Biochemist: This site on a DUF3299 domain-containing protein mixes aromatic and aliphatic side chains with charged ones. How does a 91-residue minibinder cover the greasy parts without stranding polar groups away from water?

The target is: MRPALPSIAPISRRLLTGLALALLSLGALAQGSKAADYPEIQWEELVPRDWNPADSFRDLQHLAGLPDSDDRVQELYDRMRKVWDEAPTVPQLEGKAVKIPGFIVPLEGNANGLREFLLVPYFGACIHTPPPPANQIILVRSKTPLKGFETMSAVWVSGTLGRERKGSDMGVSGYSLQAARVVKYTGK

The starting binder is: GIHKLMEAFLAMVEEVSEKTVEDAIDVLEEMIAEEDDEIMKALLENAKEEAEEFLEEVREAEAKGESIPLSVDVFRAFYQVFAYYVKVLAQ

In silico complex, binder last:
């Protein structure tokens, strides 16, 4: 009775400790492998939960009831555009490894391929329709020129996300991404 | 048309309610029926769809005696209409 109980108890604690360390090690390796991978992020995750663009419009209420004019519509648009271009970003996303699907809007074009483009969440954005808010536009940079990608090509972009506000003729991006990989989107 | 839509938008910004959202939808329906520009028509139809989805959220909130802020999706849809008008149609 004595030799079996003391021996079993110490071994059982060592086995449980070893299993816990093994599980922690497996979790660390899986997390490390996951950290080397680019987890998918949704476009909705780029929008701060507390952002309400309409809150910025109370000082335009005086435009209501004035005579109709295109100058008034222009003023409304200019304010909406400012709110859109100033759309806030999520601080916790800085430096995250991500994968996200979208459509290409070329910015830097040359014979060697694309080095800079905007990634947008829907077809026609910035080209046929006004740009999305700044928190729905990613400025993608690639050290290697990308060939075989055209305007509105559907792609997966993988890389390191950053918070960088930059204007362009096509719109204001609130995020940047250092591309590790750009591949054609095939539905999955 | 567009000036009525601006008034409806400003009314929704001031007060999110079944009435202000329904009034905006009514203006959008009128504009869609009269619009010849294919891109503008698609933008107006998208704005109507977003407003109709938002209307259901407003009704649910009002049934509980609650208020909710204007949907970002509705704001985006109206932005796209006004931007296209100013940059393309009003030229």
């Amino acid at each position: 009775m004595r030799p079996a109980l003391p021996s079993i108890a110490p071994i059982s604690r060592r086995l449980l400790t070893g299993l816990a360390l093994a599980l922690l090690s497996l979790g660390a390796l899986a997390q490390g492998s996951k950290a080397a991978d680019y987890p998918e992020i949704q476009w909705e995750e780029l929008v701060p939960r507390d952002w309400n663009p309409a809150d910025s419009f109370r000082d335009l209420q005086h435009l209501a009831g004035l005579p109709d004019s295109d100058d008034r519509v222009q003023e409304l648009y200019d304010r909406m555009r400012k709110v859109w271009d100033e759309a806030p970003t999520v601080p916790q996303l800085e430096g995250k490894a991500v994968k996200i699907p979208g459509f290409i809007v070329p910015l830097e074009g040359n014979a060697n391929g694309l080095r800079e483009f905007l990634l947008v969440p829907y077809f026609g954005a910035c080209i046929h329709t006004p740009p999305p808010p700044a928190n729905q536009i990613i400025l993608v940079r690639s050290k290697t020129p990308l060939k075989g990608f055209e305007t509105m090509s559907a792609v997966w972009v993988s890389g390191t996300l950053g918070r960088e506000r930059k204007g362009s003729d096509m719109g204001v991006s609130g995020y940047s991404l250092q591309a590790a990989r750009v591949v054609k989107y095939t539905g999955k | 048309g567009i000036h009525k839509l601006m008034e409806a938008f400003l009314a929704m910004v001031e007060e999110v309610s079944e009435k202000t959202v329904e009034d905006a939808i009514d203006v959008l329906e009128e504009m869609i029926a009269e619009e010849d520009d294919e891109i503008m028509k698609a933008l107006l139809e998208n704005a109507k769809e977003e407003a109709e989805e938002f209307l259901e959220e407003v009704r649910e909130a009002e049934a509980k005696g609650e208020s909710i802020p204007l949907s970002v999706d509705v704001f985006r849809a109206f932005y796209q209409v006004f931007a296209y008008y100013v940059k393309v149609l009003a030229q």

Structural biologist: We can compare substitutions in the binder, each made on the best design so far and kept only if it ranks higher. All structures and binding effects here are predictions, not experimental findings.

Biochemist: The first trial is Ile2Trp + Ala83Trp. Ile2, in binder helix 1, touches target Val73, while Ala83, in helix 4, meets target Tyr77 and Pro130. Which way does binding move?

Structural biologist: Neither way, by prediction, so the starting design stays. Trp83 additionally reaches target His128 and Thr129, while Trp2 only grazes Val73. A gain and a loss might cancel.

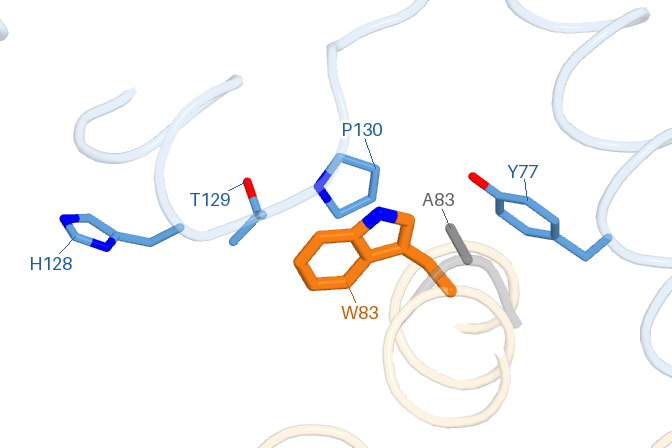
Ala83Trp is shown with target Tyr77, His128, Thr129 and Pro130, the old side chain in gray, the new in orange and the target's residues in blue. These views use one predicted model apiece and draw its polar contacts as dashes; some don't hold up in repeat predictions, and the text doesn't count them.

Biochemist: In helix 1, His3 lies against target Asp68 and Ser69, and Met6 against target Arg72, Val73 and Leu76. Is His3Glu + Met6Ile a stronger or weaker candidate?

Structural biologist: It seems equivalent in the predictions. Ile6 keeps methionine's partners, suggesting that another hydrophobic side chain can serve. Glu3 keeps Ser69 but leaves Asp68, perhaps through charge repulsion.

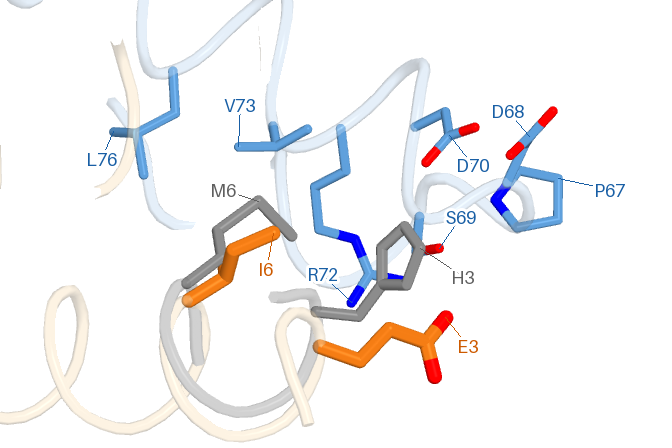
His3Glu + Met6Ile is shown with target Asp68, Ser69, Arg72, Val73 and Leu76.

Biochemist: Tyr79, in helix 4, sits among target Tyr77, Met80, Arg81, Trp84 and Pro130. Is Tyr79Phe an upgrade or a downgrade?

Structural biologist: A sideways move in predicted binding. Phenylalanine retains all those neighbours, so the hydroxyl appears dispensable.

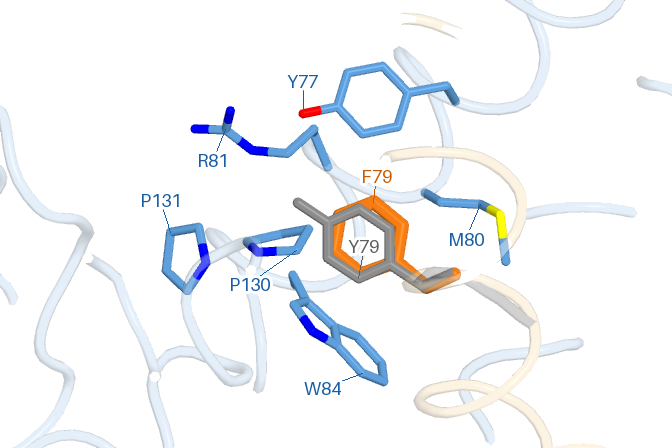
Tyr79Phe is shown among target Tyr77, Met80, Arg81 and Trp84, with the old binder laid onto the new pose.

Biochemist: Further along, Lys87 rests on target Tyr77. Does Lys87Met weaken or strengthen the association?

Structural biologist: It is predicted to do neither. Methionine hardly reaches the ring, which suggests that this contact contributes little.

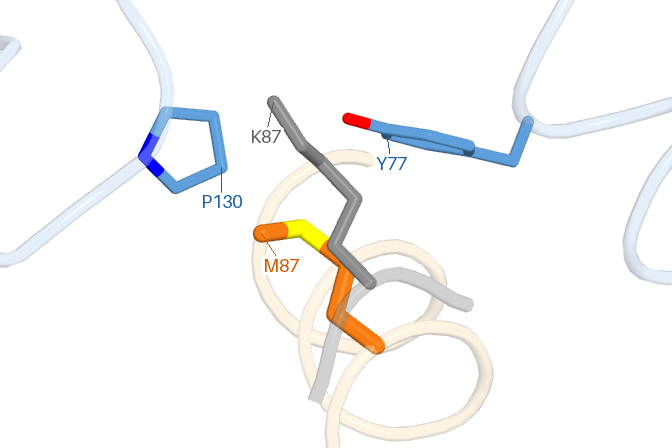
Lys87Met is shown beside target Tyr77 and Pro130.

Biochemist: Leu70, in a binder loop, touches target Ala54, and Ala83 still faces target Tyr77 and Pro130. How does binding shift, if at all, with Leu70Val + Ala83His?

Structural biologist: Predicted binding shifts upward, and both substitutions carry forward. Val70 still touches Ala54. His83 keeps alanine's partners and adds a hydrogen bond to Tyr77. A ring that both packs and hydrogen-bonds plausibly suits tyrosine, but neither substitution is tested alone, so the credit belongs to the pair.

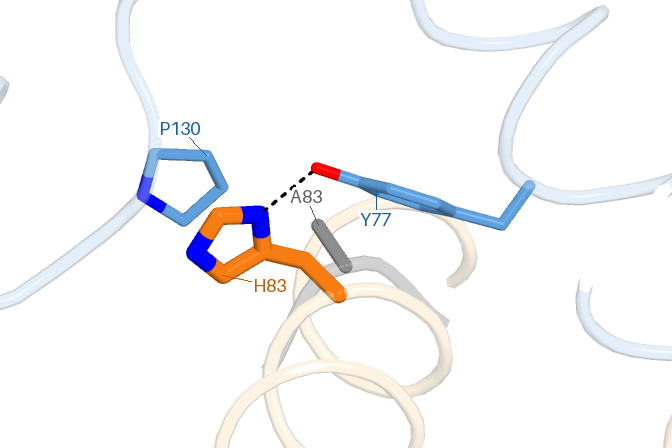
Ala83His is shown with target Tyr77 and Pro130.

Biochemist: Next is Leu43Gln + Tyr79Leu. Leu43, in helix 3, has no lasting target contact, while Tyr79 occupies the patch around target Met80 and Trp84. In which direction does binding go?

Structural biologist: No change is predicted. Gln43 also lacks a steady partner. Leu79 loses target Pro130 but holds the rest of the patch, as contacts elsewhere rearrange. An aromatic ring seems unnecessary here.

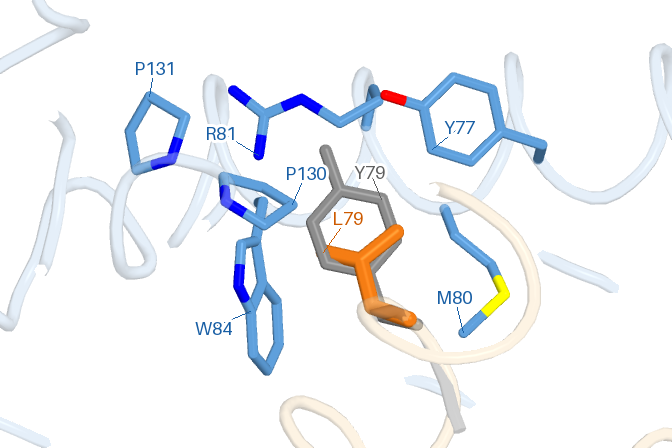
Tyr79Leu is shown among target Tyr77, Met80, Arg81, Trp84 and Pro130.

Biochemist: Binder Met6 lies on target Arg72, Val73 and Leu76, and Gln80, in helix 4, on target Pro130. Would Met6Phe + Gln80Ser be a stronger or weaker candidate?

Structural biologist: Neither, as modelled. Phe6 adds target Leu63 and Ser80 keeps Pro130, but binder Ile2 loses Val73. The larger ring may simply trade one contact for another.

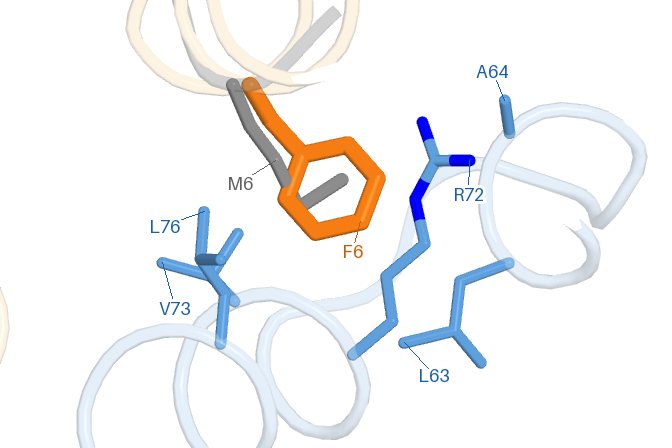
Met6Phe is shown with target Leu63, Arg72, Val73 and Leu76.

Biochemist: In helix 4, Arg76 leans on target Trp84, while Tyr85 touches target Val73 and hydrogen-bonds to target Asp70. Is Arg76Met + Tyr85Lys an upgrade or a downgrade?

Structural biologist: The computed result is level. Met76 keeps Trp84 and adds target Pro132, whereas Lys85 makes no stable contact. Either the tyrosine's interactions matter little or methionine compensates for them.

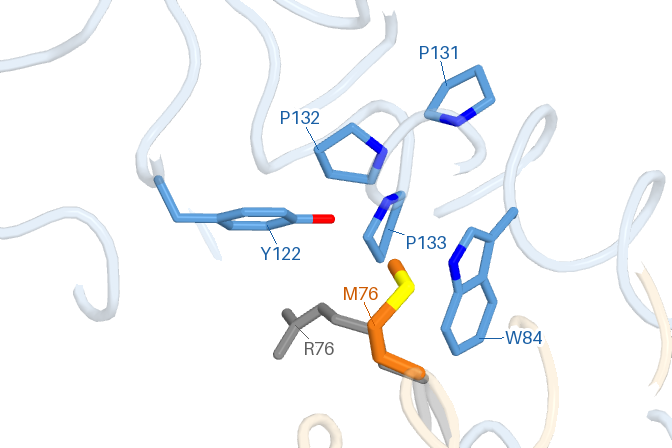
Arg76Met is shown near target Trp84, Tyr122 and Pro132.

Biochemist: Glu7, in helix 1, touches target Ala64 and forms a salt bridge with target Arg72, but sits near the target's negative Asp68. Does Glu7Lys weaken or strengthen the association?

Structural biologist: Neither effect is predicted. Lys7 keeps Ala64 and pairs with Asp68 instead. With both charges nearby on the target, swapping partners probably gains little.

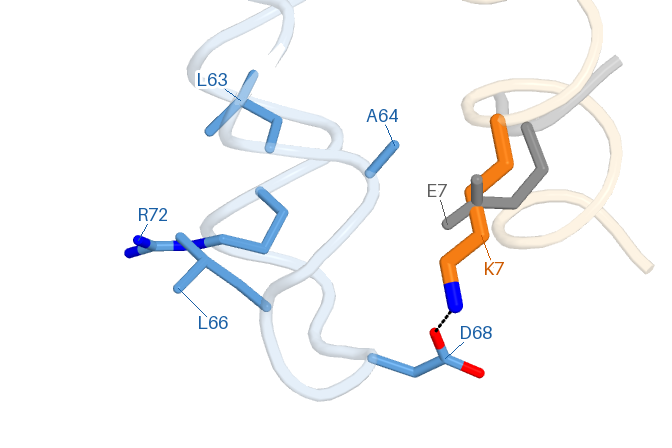
Glu7Lys is shown with target Ala64, Asp68 and Arg72.

Biochemist: Phe75, in helix 4, contacts target Pro53, Ala54, Phe57, Met80, Val83 and Trp84. Does binding shift with Phe75Ile?

Structural biologist: It shifts upward in the predictions, and Ile75 joins the best design so far. Isoleucine gives up Met80 and Val83 but keeps the others. Binder Val13 moves from target Ala54 to Arg58, gaining a backbone hydrogen bond, while binder Leu10 loses target Leu63 and Ala64. The smaller side chain may let the helices settle more comfortably against the target.

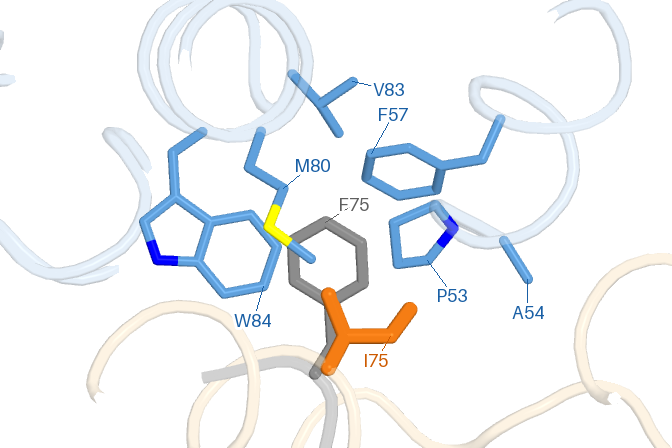
Phe75Ile is shown among target Pro53, Ala54, Phe57, Met80, Val83 and Trp84.

Biochemist: Phe9, in helix 1, nestles against target Phe57, Leu76 and Met80. Which way does Phe9Ile take binding?

Structural biologist: Predicted binding deteriorates, so Phe9 stays. Ile9 loses Phe57 and only brushes Leu76 and Met80, and binder His3 loses a hydrogen bond to the backbone of target Ser69. Isoleucine probably lacks the reach to span this hydrophobic patch.

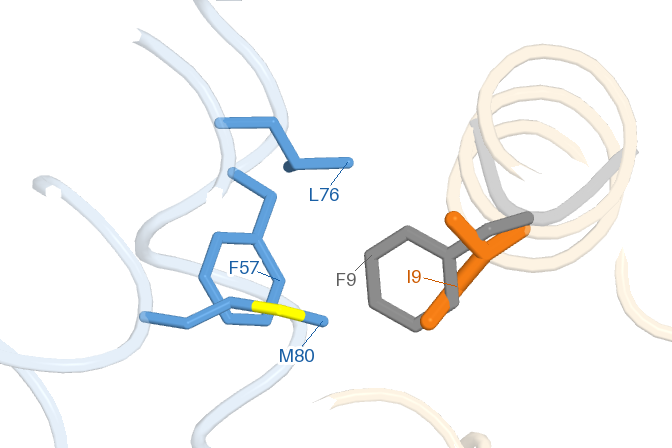
Phe9Ile is shown with target Phe57, Leu76 and Met80.

Biochemist: Binder Arg76 still rests on target Trp84. Would Arg76Val make a stronger or weaker candidate?

Structural biologist: Weaker, the predictions suggest, so arginine remains. Valine also touches Trp84. Elsewhere, binder Phe82 loses target Val73, yet hydrogen bonds to target Arg58 and Arg81 appear, so the contacts don't readily explain the decline. Long, flexible arginine and methionine may cover the indole better, and both favor a helix more than β-branched valine does.

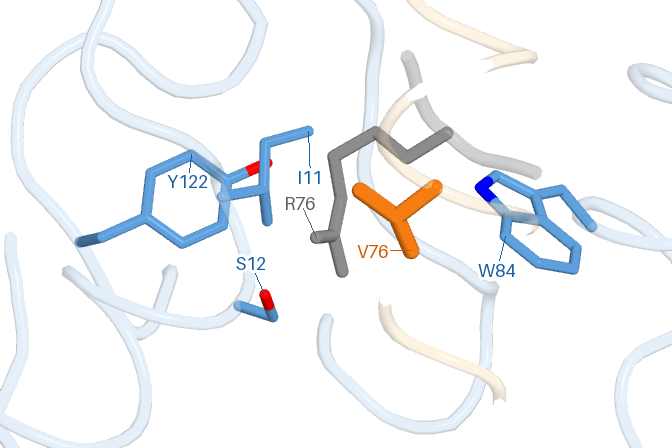
Arg76Val is shown near target Trp84 and Tyr122.

Biochemist: Binder Ile2 touches target Val73. Is Ile2Phe an upgrade or a downgrade?

Structural biologist: Neither, in modelled binding. Like tryptophan earlier, phenylalanine merely skims Val73, which binder His3 now contacts. Extra bulk at the start of this helix seems to offer little.

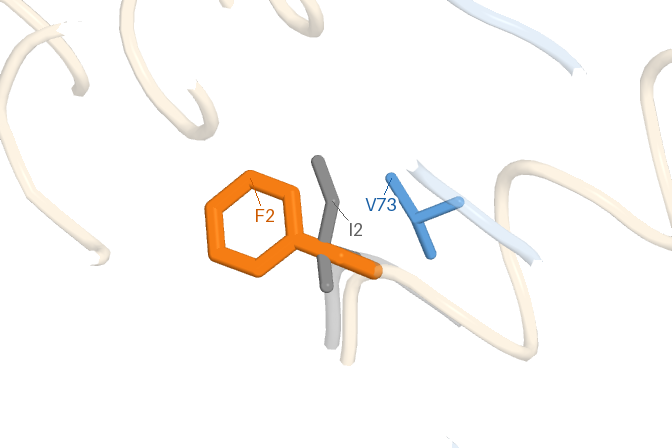
Ile2Phe is shown beside target Val73.

Biochemist: Binder Gln80 lies against target Pro130. Does Gln80Lys strengthen or weaken the association?

Structural biologist: It is expected to do neither. Lysine keeps that contact, presumably through its methylene groups, and gains no salt bridge.

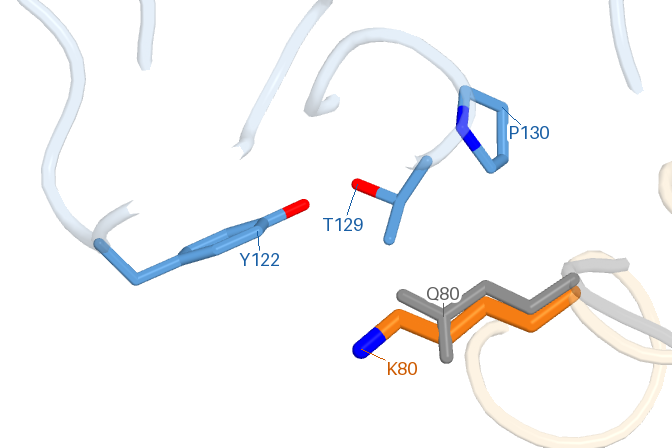
Gln80Lys is shown with target Tyr122, Thr129 and Pro130.

Biochemist: In helix 1, Ile2 meets target Val73, while Leu10 touches target Leu60 and has a backbone hydrogen bond with target Gln61. How does binding shift, if at all, with Ile2Arg + Leu10Glu?

Structural biologist: Predicted binding falls steeply, and the pair is dropped. The binder changes position on the target. Arg2 forms a salt bridge with target Asp68, and Glu10 touches Gln61 but loses Leu60 and the hydrogen bond. Binder His3 and Glu7 lose contacts too. Putting a carboxylate beside leucine is probably costly, although Arg2 could also pull the helix out of place.

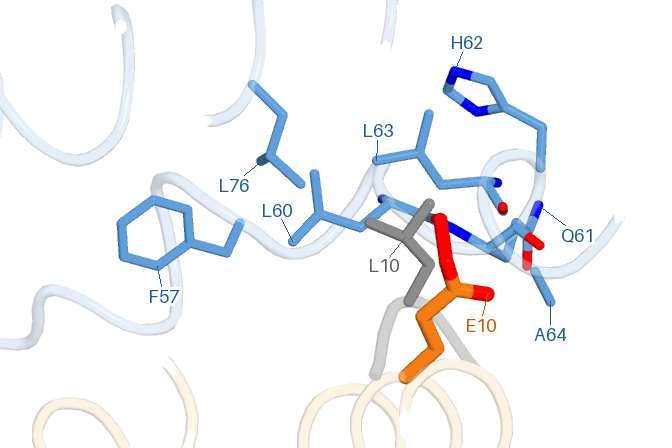
Leu10Glu is shown among target Phe57, Leu60, Gln61 and Leu63.

Biochemist: Gln80Glu puts an acid at the binder position facing target Pro130. In which direction does binding move?

Structural biologist: There is no predicted change, and Glu80 keeps Pro130. Since lysine is equally tolerated, charge seems unimportant here.

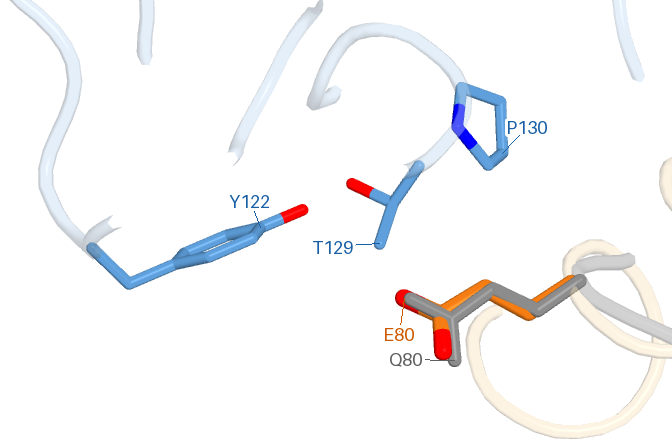
Gln80Glu is shown with target Tyr122, Thr129 and Pro130.

Biochemist: Which design is best overall?

Structural biologist: The one carrying Leu70Val + Phe75Ile + Ala83His. Its predicted binding is far better than the starting design's, and its interface is modelled with confidence.

Its sequence is: GIHKLMEAFLAMVEEVSEKTVEDAIDVLEEMIAEEDDEIMKALLENAKEEAEEFLEEVREAEAKGESIPVSVDVIRAFYQVFHYYVKVLAQ

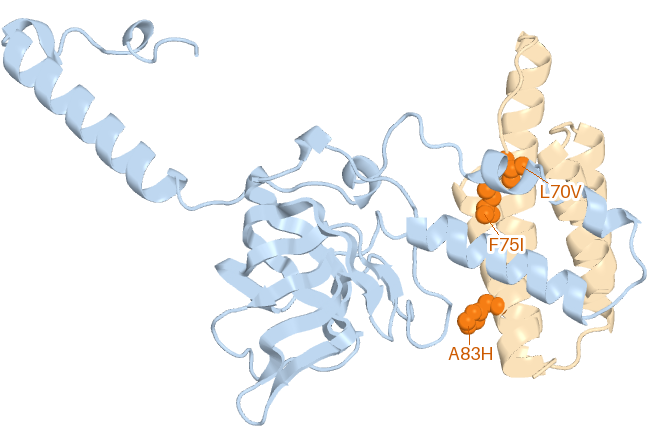
The whole final complex is shown with the target pale blue, the binder pale orange, and binder Val70, Ile75 and His83 as orange spheres.

Biochemist: So what does this target want from a binder?

Structural biologist: The predictions favor a hydrophobic face on helices 1 and 4, covering target Phe57, Leu76, Tyr77, Met80 and Trp84. Shape matters locally: binder position 9 prefers phenylalanine to isoleucine, while 75 prefers the reverse. They also favor His83, hydrogen-bonded to target Tyr77, together with binder Val70, and probably leucine at 10 and a long side chain at 76.

Binder positions 6 and 79 accept several hydrophobic shapes, and 7 and 80 accept either charge. The changes to avoid are isoleucine at 9, valine at 76 and, above all, glutamate at 10 combined with arginine at 2.